Designing a nanobody against TehB

A proline sat in a loop of the target, two places before a phenylalanine and just beyond the end of a strand. That target was the tellurite resistance protein TehB from Rhodobacterales, possibly a single domain of it, and the binder was a nanobody. All the structures and binding effects described here came from computation, not measurement.

The target's sequence: MRPAVPSTLQKYSESPLFDQDTVPDALLRDHNTKAGVWGLIVVSEGALTYLRDAHPAQIVTADAPAVIYPEEPHSVHPKGKVRFKVEFYRLPKEGEAE

The starting nanobody: QVQLQESGGGLVQAGGSLRLSCAASGNISSDNYMGWYRQAPGKEREFVAGITRRGRSNYADSVKGRFTISRDNAKNTVYLQMNSLKPEDTAVYYCAVFEFSSSGSDFMTEYWGQGTQVTVSS

Backbone model:
């Protein structure tokens, strides 16, 4: 079973499409989302390594996306050529509009 | 906090060139990504090109080889050189800045310009 973002959450944003040369430095170091914000690492080509403390390294591919849990420190590291983005999910907030 | 001002749009004949500029003002984190998106009438906004602070760039397949993104970090300004323009490039072009933070705040914040019209006549 693939890991999944809870069905009660809605996608509210996504990052640009990154490759091995355009991944932001912040993603290469331990970072986290704030409370209530989940992420989904979506790889369209190639692979990356997803690291979290006290977890085995996880290889993320198009067939094996990764879930970013709220407030959990993590980092991503390209494995050669890769294309990926991060989708962000939360419960809709009162007054939130585009 | 961050304000974006676009310029350089206009009317051009197919095969022609335009250069878009977008100046960002305010406090921008050191880890940022600047880009251009476009939206044609009745269509969703689509990615065109993006560039990191270090100058690494990425392009949509539809513009690769024709468009070049660049930036001037001293001026916090991003540019899009559009060559060999086609009628299907007609759209409102939006400048965007994405800030990234490794702390416990939002690690990605996005800012958008008002857009500049590019019209390519046949």
């Amino acid at each position: 079973m693939r890991p999944a973002v809870p069905s009660t959450l809605q996608k509210y944003s996504e990052s640009p499409l990154f490759d091995q040369d355009t991944v932001p430095d912040a993603l290469l170091r331990d970072h986290n989302t704030k409370a209530g914000v989940w992420g989904l690492i979506v790889v369209s080509e190639g692979a990356l390594t997803y690291l979290r403390d006290a977890h085995p390294a996880q290889i993320v591919t198009a067939d094996a996306p990764a879930v970013i849990y709220p407030e959990e420190p993590h980092s991503v590291h390209p494995k050669g050529k890769v294309r990926f983005k991060v989708e962000f999910y939360r419960l809709p907030k009162e007054g939130e509009a585009e | 906090q961050v304000q974006l001002q676009e310029s350089g749009g206009g009317l051009v004949q197919a095969g022609g060139s335009l250069r878009l500029s977008c100046a960002a003002s305010g406090n921008i984190s050191s880890d940022n990504y600047m880009g251009w998106y476009r939206q044609a009438p009745g269509k969703e906004r689509e990615f065109v090109a993006g560039i990191t602070r270090r100058g690494r760039s990425n392009y949509a397949d539809s513009v690769k080889g024709r468009f070049t993104i660049s930036r001037d970090n001293a001026k916090n300004t991003v540019y899009l050189q559009m060559n060999s323009l086609k009628p299907e490039d007609t759209a409102v072009y939006y400048c965007a800045v994405f800030e990234f933070s490794s702390s416990g705040s939002d690690f990605m914040t996005e800012y958008w310009g008002q857009g500049t019209q590019v019209t390519v006549s046949s």

Residues were numbered sequentially along each chain, without an antibody numbering scheme. Each candidate was built from, and compared with, the incumbent, the best design up to that point.

1. We began with M108→T in the binder's CDR3, where methionine rested against the target's S15 and F88. Against the incumbent, the predicted outcome was a large loss. No reliable pose emerged, perhaps because short, polar threonine could not fill the space beside F88.

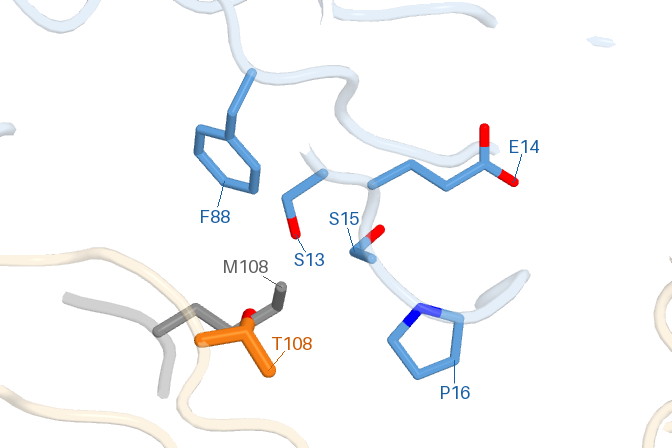
M108→T near target S15 and F88, with the old side chain gray, the new one orange and target residues blue. Dashes in these pictures mark polar contacts in a single prediction; only those that persist from model to model count as bonds in the text.

2. S102→A replaced a CDR3 serine that grazed the target's A26, D30, H31 and N32. The binder was predicted to bind about as well as before. Alanine brushed the same residues and R29, so the hydroxyl apparently contributed little.

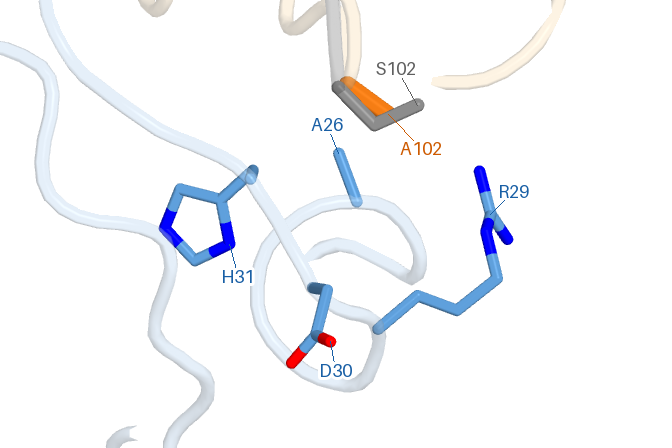
S102→A beside target A26, R29, D30 and H31.

3. Next door, S103→T changed a serine that only skimmed the target's N32. The computed consequence was preserved binding. Threonine found no lasting contact, suggesting a position outside the working interface.

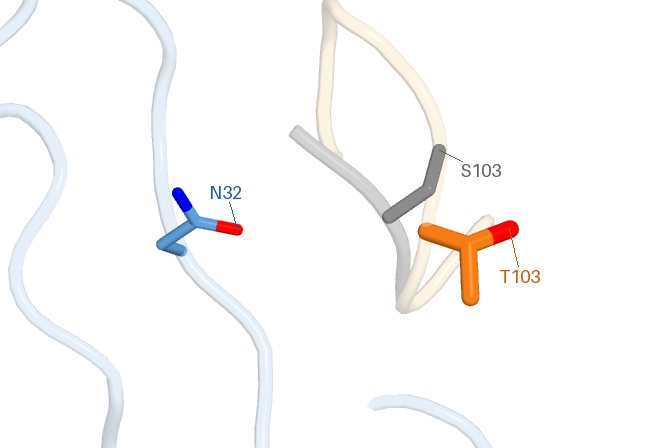
S103→T beside target N32.

4. D106→N removed the charge from a CDR3 aspartate that lay against the target's K34 and formed a salt bridge with it. The predicted outcome was a gain, and this candidate became the incumbent. Asparagine still leaned on K34, while the binder's S105 and F107 gained backbone-to-backbone hydrogen bonds with target K34 and N32, respectively. F107 also reached target H74. Better backbone pairing probably outweighed an exposed salt bridge.

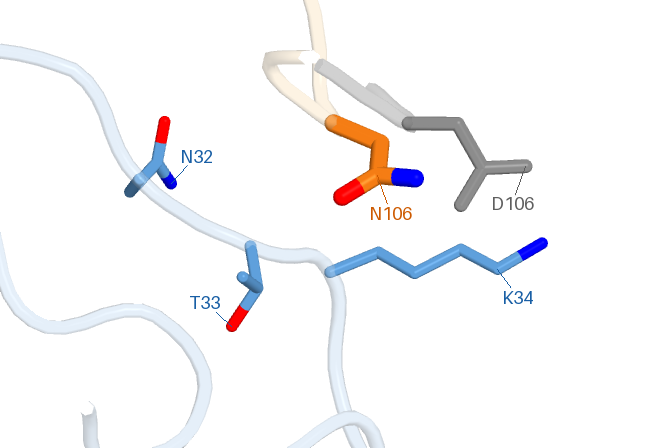
D106→N beside target N32, T33 and K34.

5. F107→W enlarged a CDR3 ring that touched the target's L27, H31, N32, T33, H74 and F88. The binder ended up binding better in the model, and the tryptophan was carried forward. It kept L27, H31, F88 and the backbone bond to N32, and reached V86, plausibly filling this largely hydrophobic pocket more fully. CDR2 contacts shifted too: the binder's R54 lost its salt bridge to target D25, while R56 gained one to target D19.

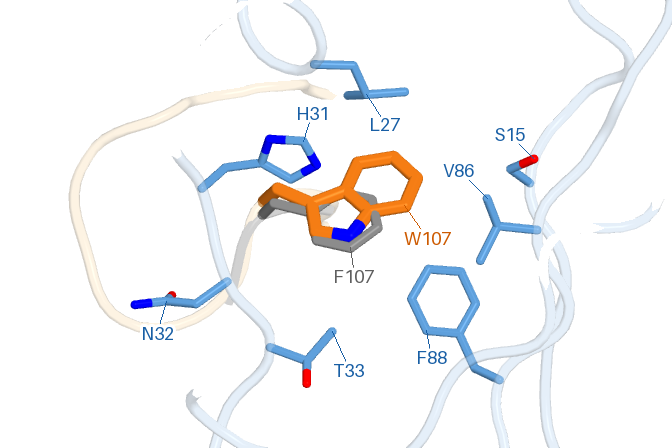
F107→W among target L27, H31, V86 and F88.

6. This candidate combined Y33→I in CDR1 with S105→P in CDR3. The tyrosine lay on the target's P16, and the serine paired backbones with target K34. The predicted consequence was strengthened binding, and both replacements entered the incumbent. Isoleucine touched P16 and F18, proline kept the backbone bond, and the binder's framework F47 settled onto target P16 and L17. Closer packing or a stiffer loop could have helped, but neither replacement was tested alone.

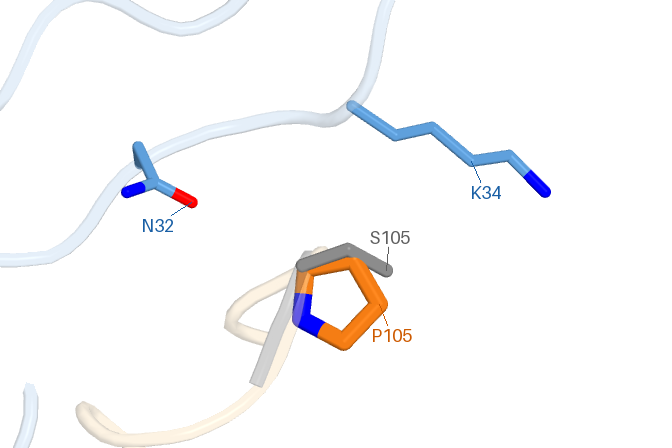
S105→P beside target N32 and K34.

7. F100→I replaced a CDR3 ring that spanned the target's P16, F18 and P24. Relative to the incumbent, the predicted outcome was a loss. Of those partners, isoleucine retained only P24, and the binder's D31 lost its hydrogen bond to the target's A26 backbone. The smaller side chain seemed unable to bridge the patch.

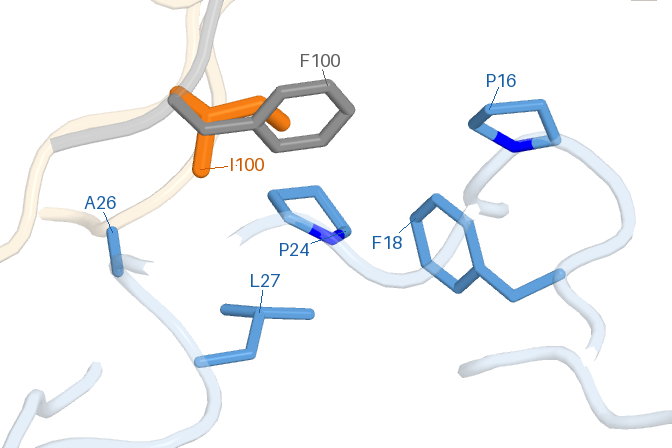
F100→I near target P16, F18 and P24.

8. F100→Y added a hydroxyl to that same ring on the target's P16, F18 and P24. The binder was predicted to bind far worse. Tyrosine lost P16, and the binder's W107 lost a contact it had by then made with target F18. A hydroxyl may have been costly in these nonpolar surroundings, though the contacts alone did not explain so large a drop.

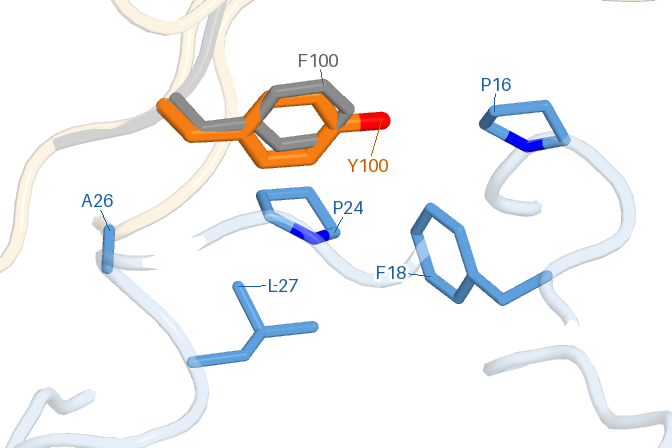
F100→Y near target P16, F18 and P24.

9. In CDR2, R56→K replaced an arginine lying against the target's D21. The modelled consequence was preserved binding. Lysine made the same contact, so either long, positive side chain seemed to suit this acidic edge.

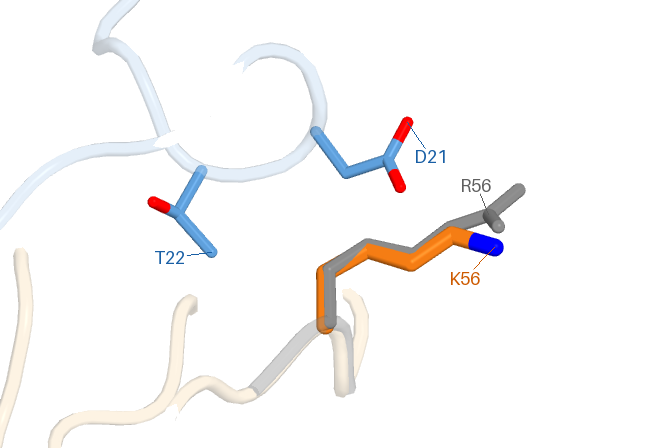
R56→K beside target D21 and T22.

10. S102→A returned, now that the serine rested on the target's A26 and hydrogen-bonded to R29. The predicted outcome was a wash. Alanine lay against both residues without the bond, which was apparently worth little.

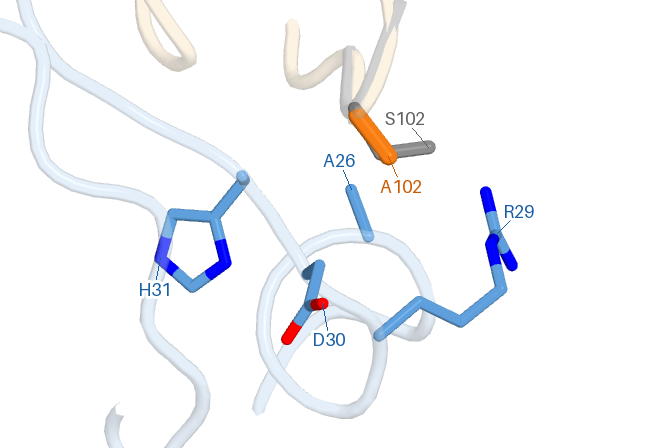
S102→A beside target A26, R29, D30 and H31.

11. F98→H was then paired with S102→A, both in CDR3. The phenylalanine touched the target's P16, and the serine engaged target A26 and R29. Predicted binding stayed about where it was. Histidine kept P16 and alanine kept both neighbours, so the packing survived.

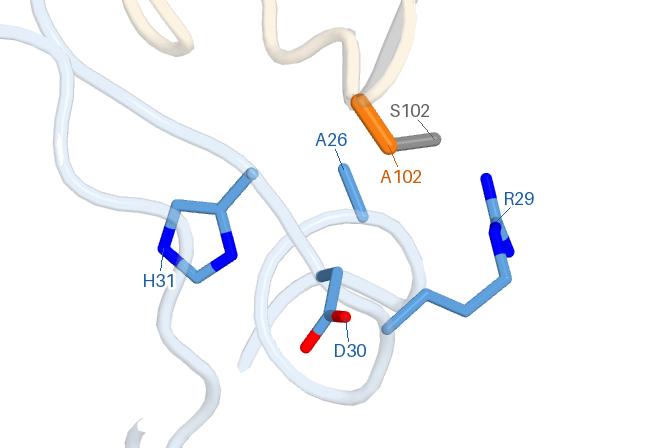
S102→A, one of the paired replacements, near target A26 and R29.

12. F98→H alone changed just the ring on the target's P16. The computed consequence was again preserved binding. Histidine held that contact, suggesting that a flat ring sufficed here even when it was more polar.

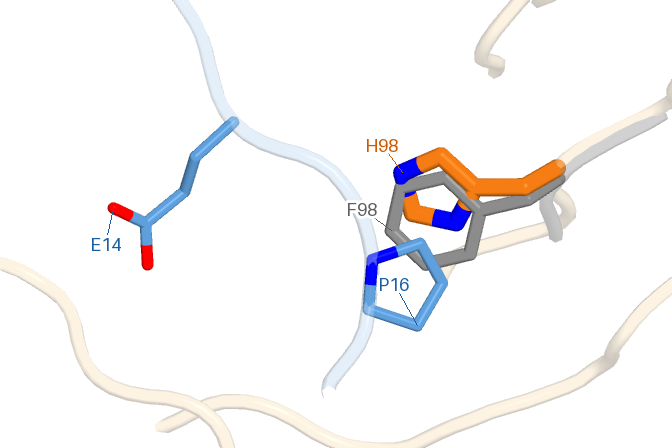
F98→H beside target E14 and P16.

13. G104→S gave a side chain to a CDR3 glycine that grazed the target's N32. The predicted outcome was neither gain nor loss. Serine found no stable partner. The binder's P105 and N106 gained packing on target K34 and V37, respectively, while its S102 and W107 lost hydrogen bonds, changes that may have cancelled out.

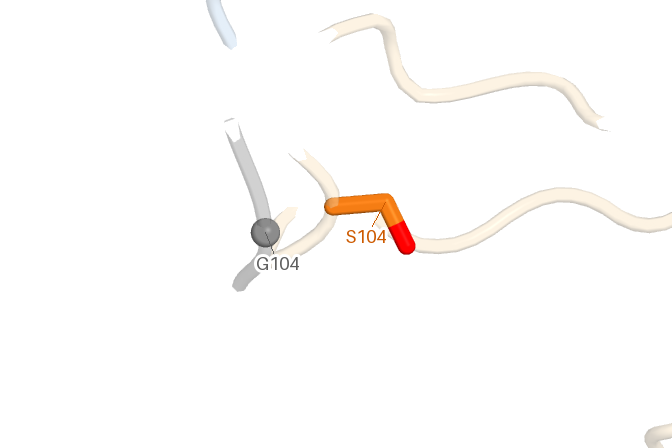
G104→S, with no target residue near enough to be drawn.

14. N58→Y replaced a CDR2 asparagine that hydrogen-bonded to the target's D19, T22 and L17 backbone. The binder ended up binding worse in the model. Tyrosine merely brushed target P16 and L17, and the binder's F47 came away from both. The bulky ring probably could not reproduce the compact amide's bonding.

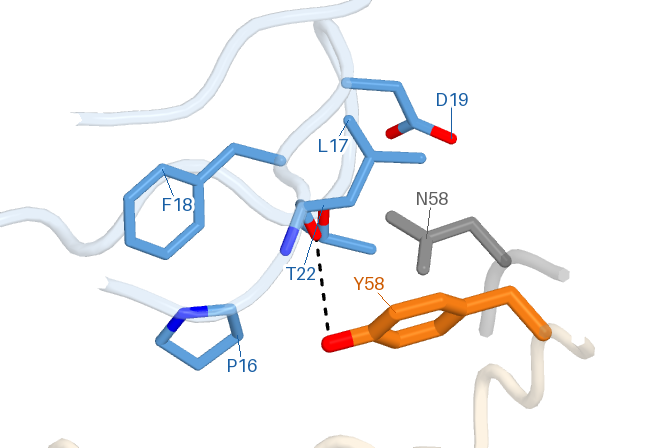
N58→Y near target L17, D19 and T22.

15. R56→K and F98→H came together, at positions touching the target's D21 and P16, respectively. The predicted consequence was little change in binding. Both contacts persisted, as they had with each replacement alone, although the binder's W107 slipped off target F18.

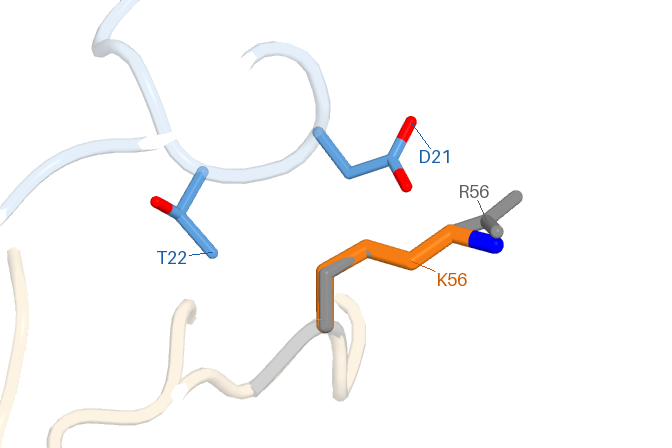
R56→K, one of the paired replacements, beside target D21 and T22.

16. S102→N put an amide in place of the serine that engaged the target's A26 and R29. The predicted outcome was a wash. Asparagine touched both, plus H31, but lacked the hydrogen bond to R29. This position seemed indifferent among the small side chains tried.

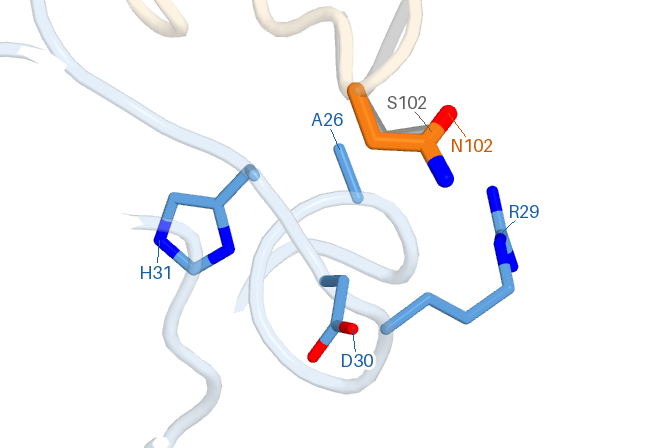
S102→N beside target A26, R29 and H31.

17. I33→R placed a charge in CDR1 where isoleucine lay on the target's P16 and F18. The binder was predicted to bind worse. Arginine kept P16, lost F18 and hydrogen-bonded to the target's L17 backbone. The binder's N58 lost its own bond to that backbone, and F47 left the loop, suggesting that arginine had displaced useful neighbours.

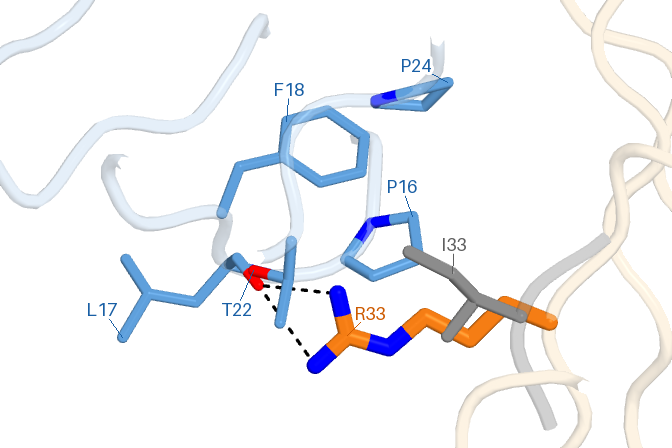
I33→R near target P16, L17 and F18.

18. S101→F enlarged a CDR3 serine that skimmed the target's A26 and H31. The modelled consequence was preserved binding. The ring made no firmer contact than serine had, so its bulk probably found nothing to fill.

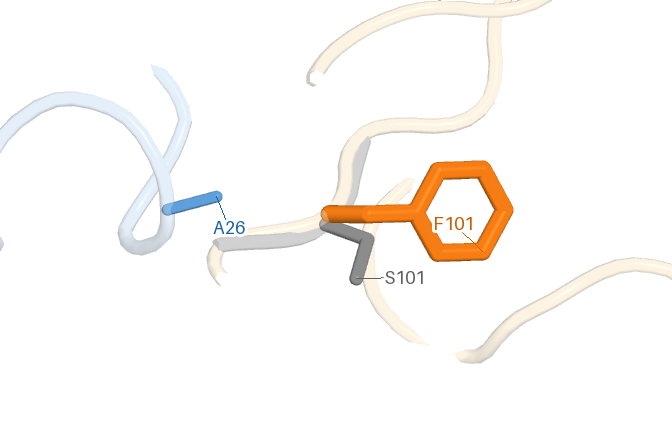
S101→F beside target A26.

19. F100→W was combined with W107→Q. The phenylalanine covered the target's P16, F18 and P24; the tryptophan touched target F18, L27, H31, N32, V86 and F88. Against the incumbent, the predicted outcome was a wash. The new W100 kept all of phenylalanine's partners and added A26, while Q107 left the pocket and hydrogen-bonded to the target's K34 backbone. One replacement may have offset the other, but their effects were not separated.

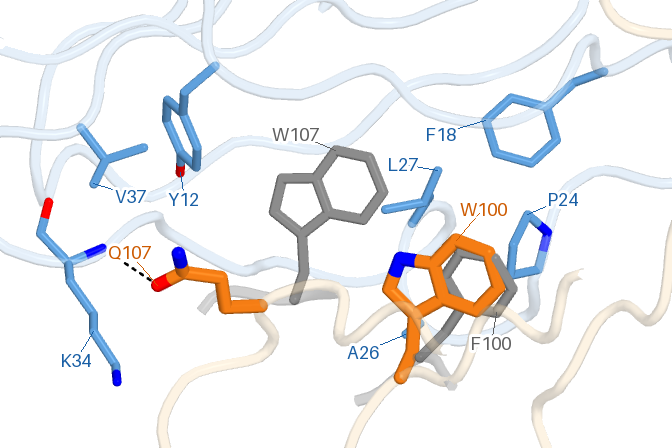
F100→W and W107→Q near target F18, P24, A26, L27 and K34.

The best design was therefore candidate 6, carrying Y33→I, S105→P, D106→N and F107→W. It was predicted to bind far better than the starting nanobody, with a confidently modelled interface.

Its sequence: QVQLQESGGGLVQAGGSLRLSCAASGNISSDNIMGWYRQAPGKEREFVAGITRRGRSNYADSVKGRFTISRDNAKNTVYLQMNSLKPEDTAVYYCAVFEFSSSGPNWMTEYWGQGTQVTVSS

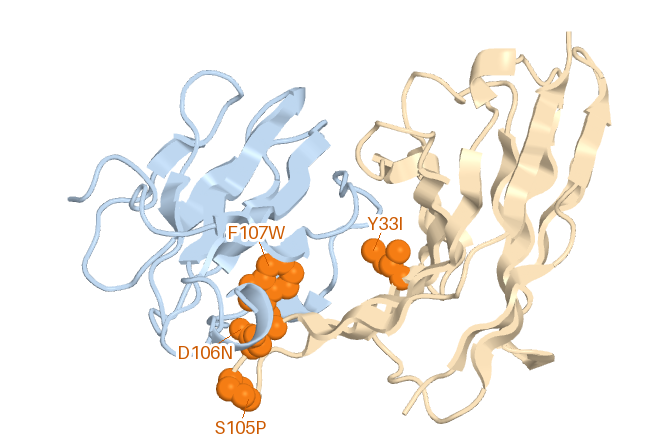
The final complex, with the target pale blue, the binder pale orange and side chains that differ from the start as orange spheres.

So what did this target want? The predictions favored nonpolar cover over its P16, F18 and P24, supplied by the binder's F100 with help from I33 and F47. At binder position 100, isoleucine and especially tyrosine fared poorly, while tryptophan was tolerated in the one pairing tried. At position 33, arginine was disfavored.

Around the target's L27, V86 and F88, the predictions favored tryptophan over phenylalanine at binder position 107, although glutamine was tolerated alongside W100. Next to it, they strongly preferred long, nonpolar M108 to threonine.

Among the polar contacts, they favored neutral asparagine over aspartate at binder position 106, with CDR3 pairing its backbone to target N32 and K34. They also favored compact, hydrogen-bonding N58 over tyrosine against the target's L17, D19 and T22. Binder positions 56, 98 and 101 through 104 accepted the replacements tried, but offered no predicted gain.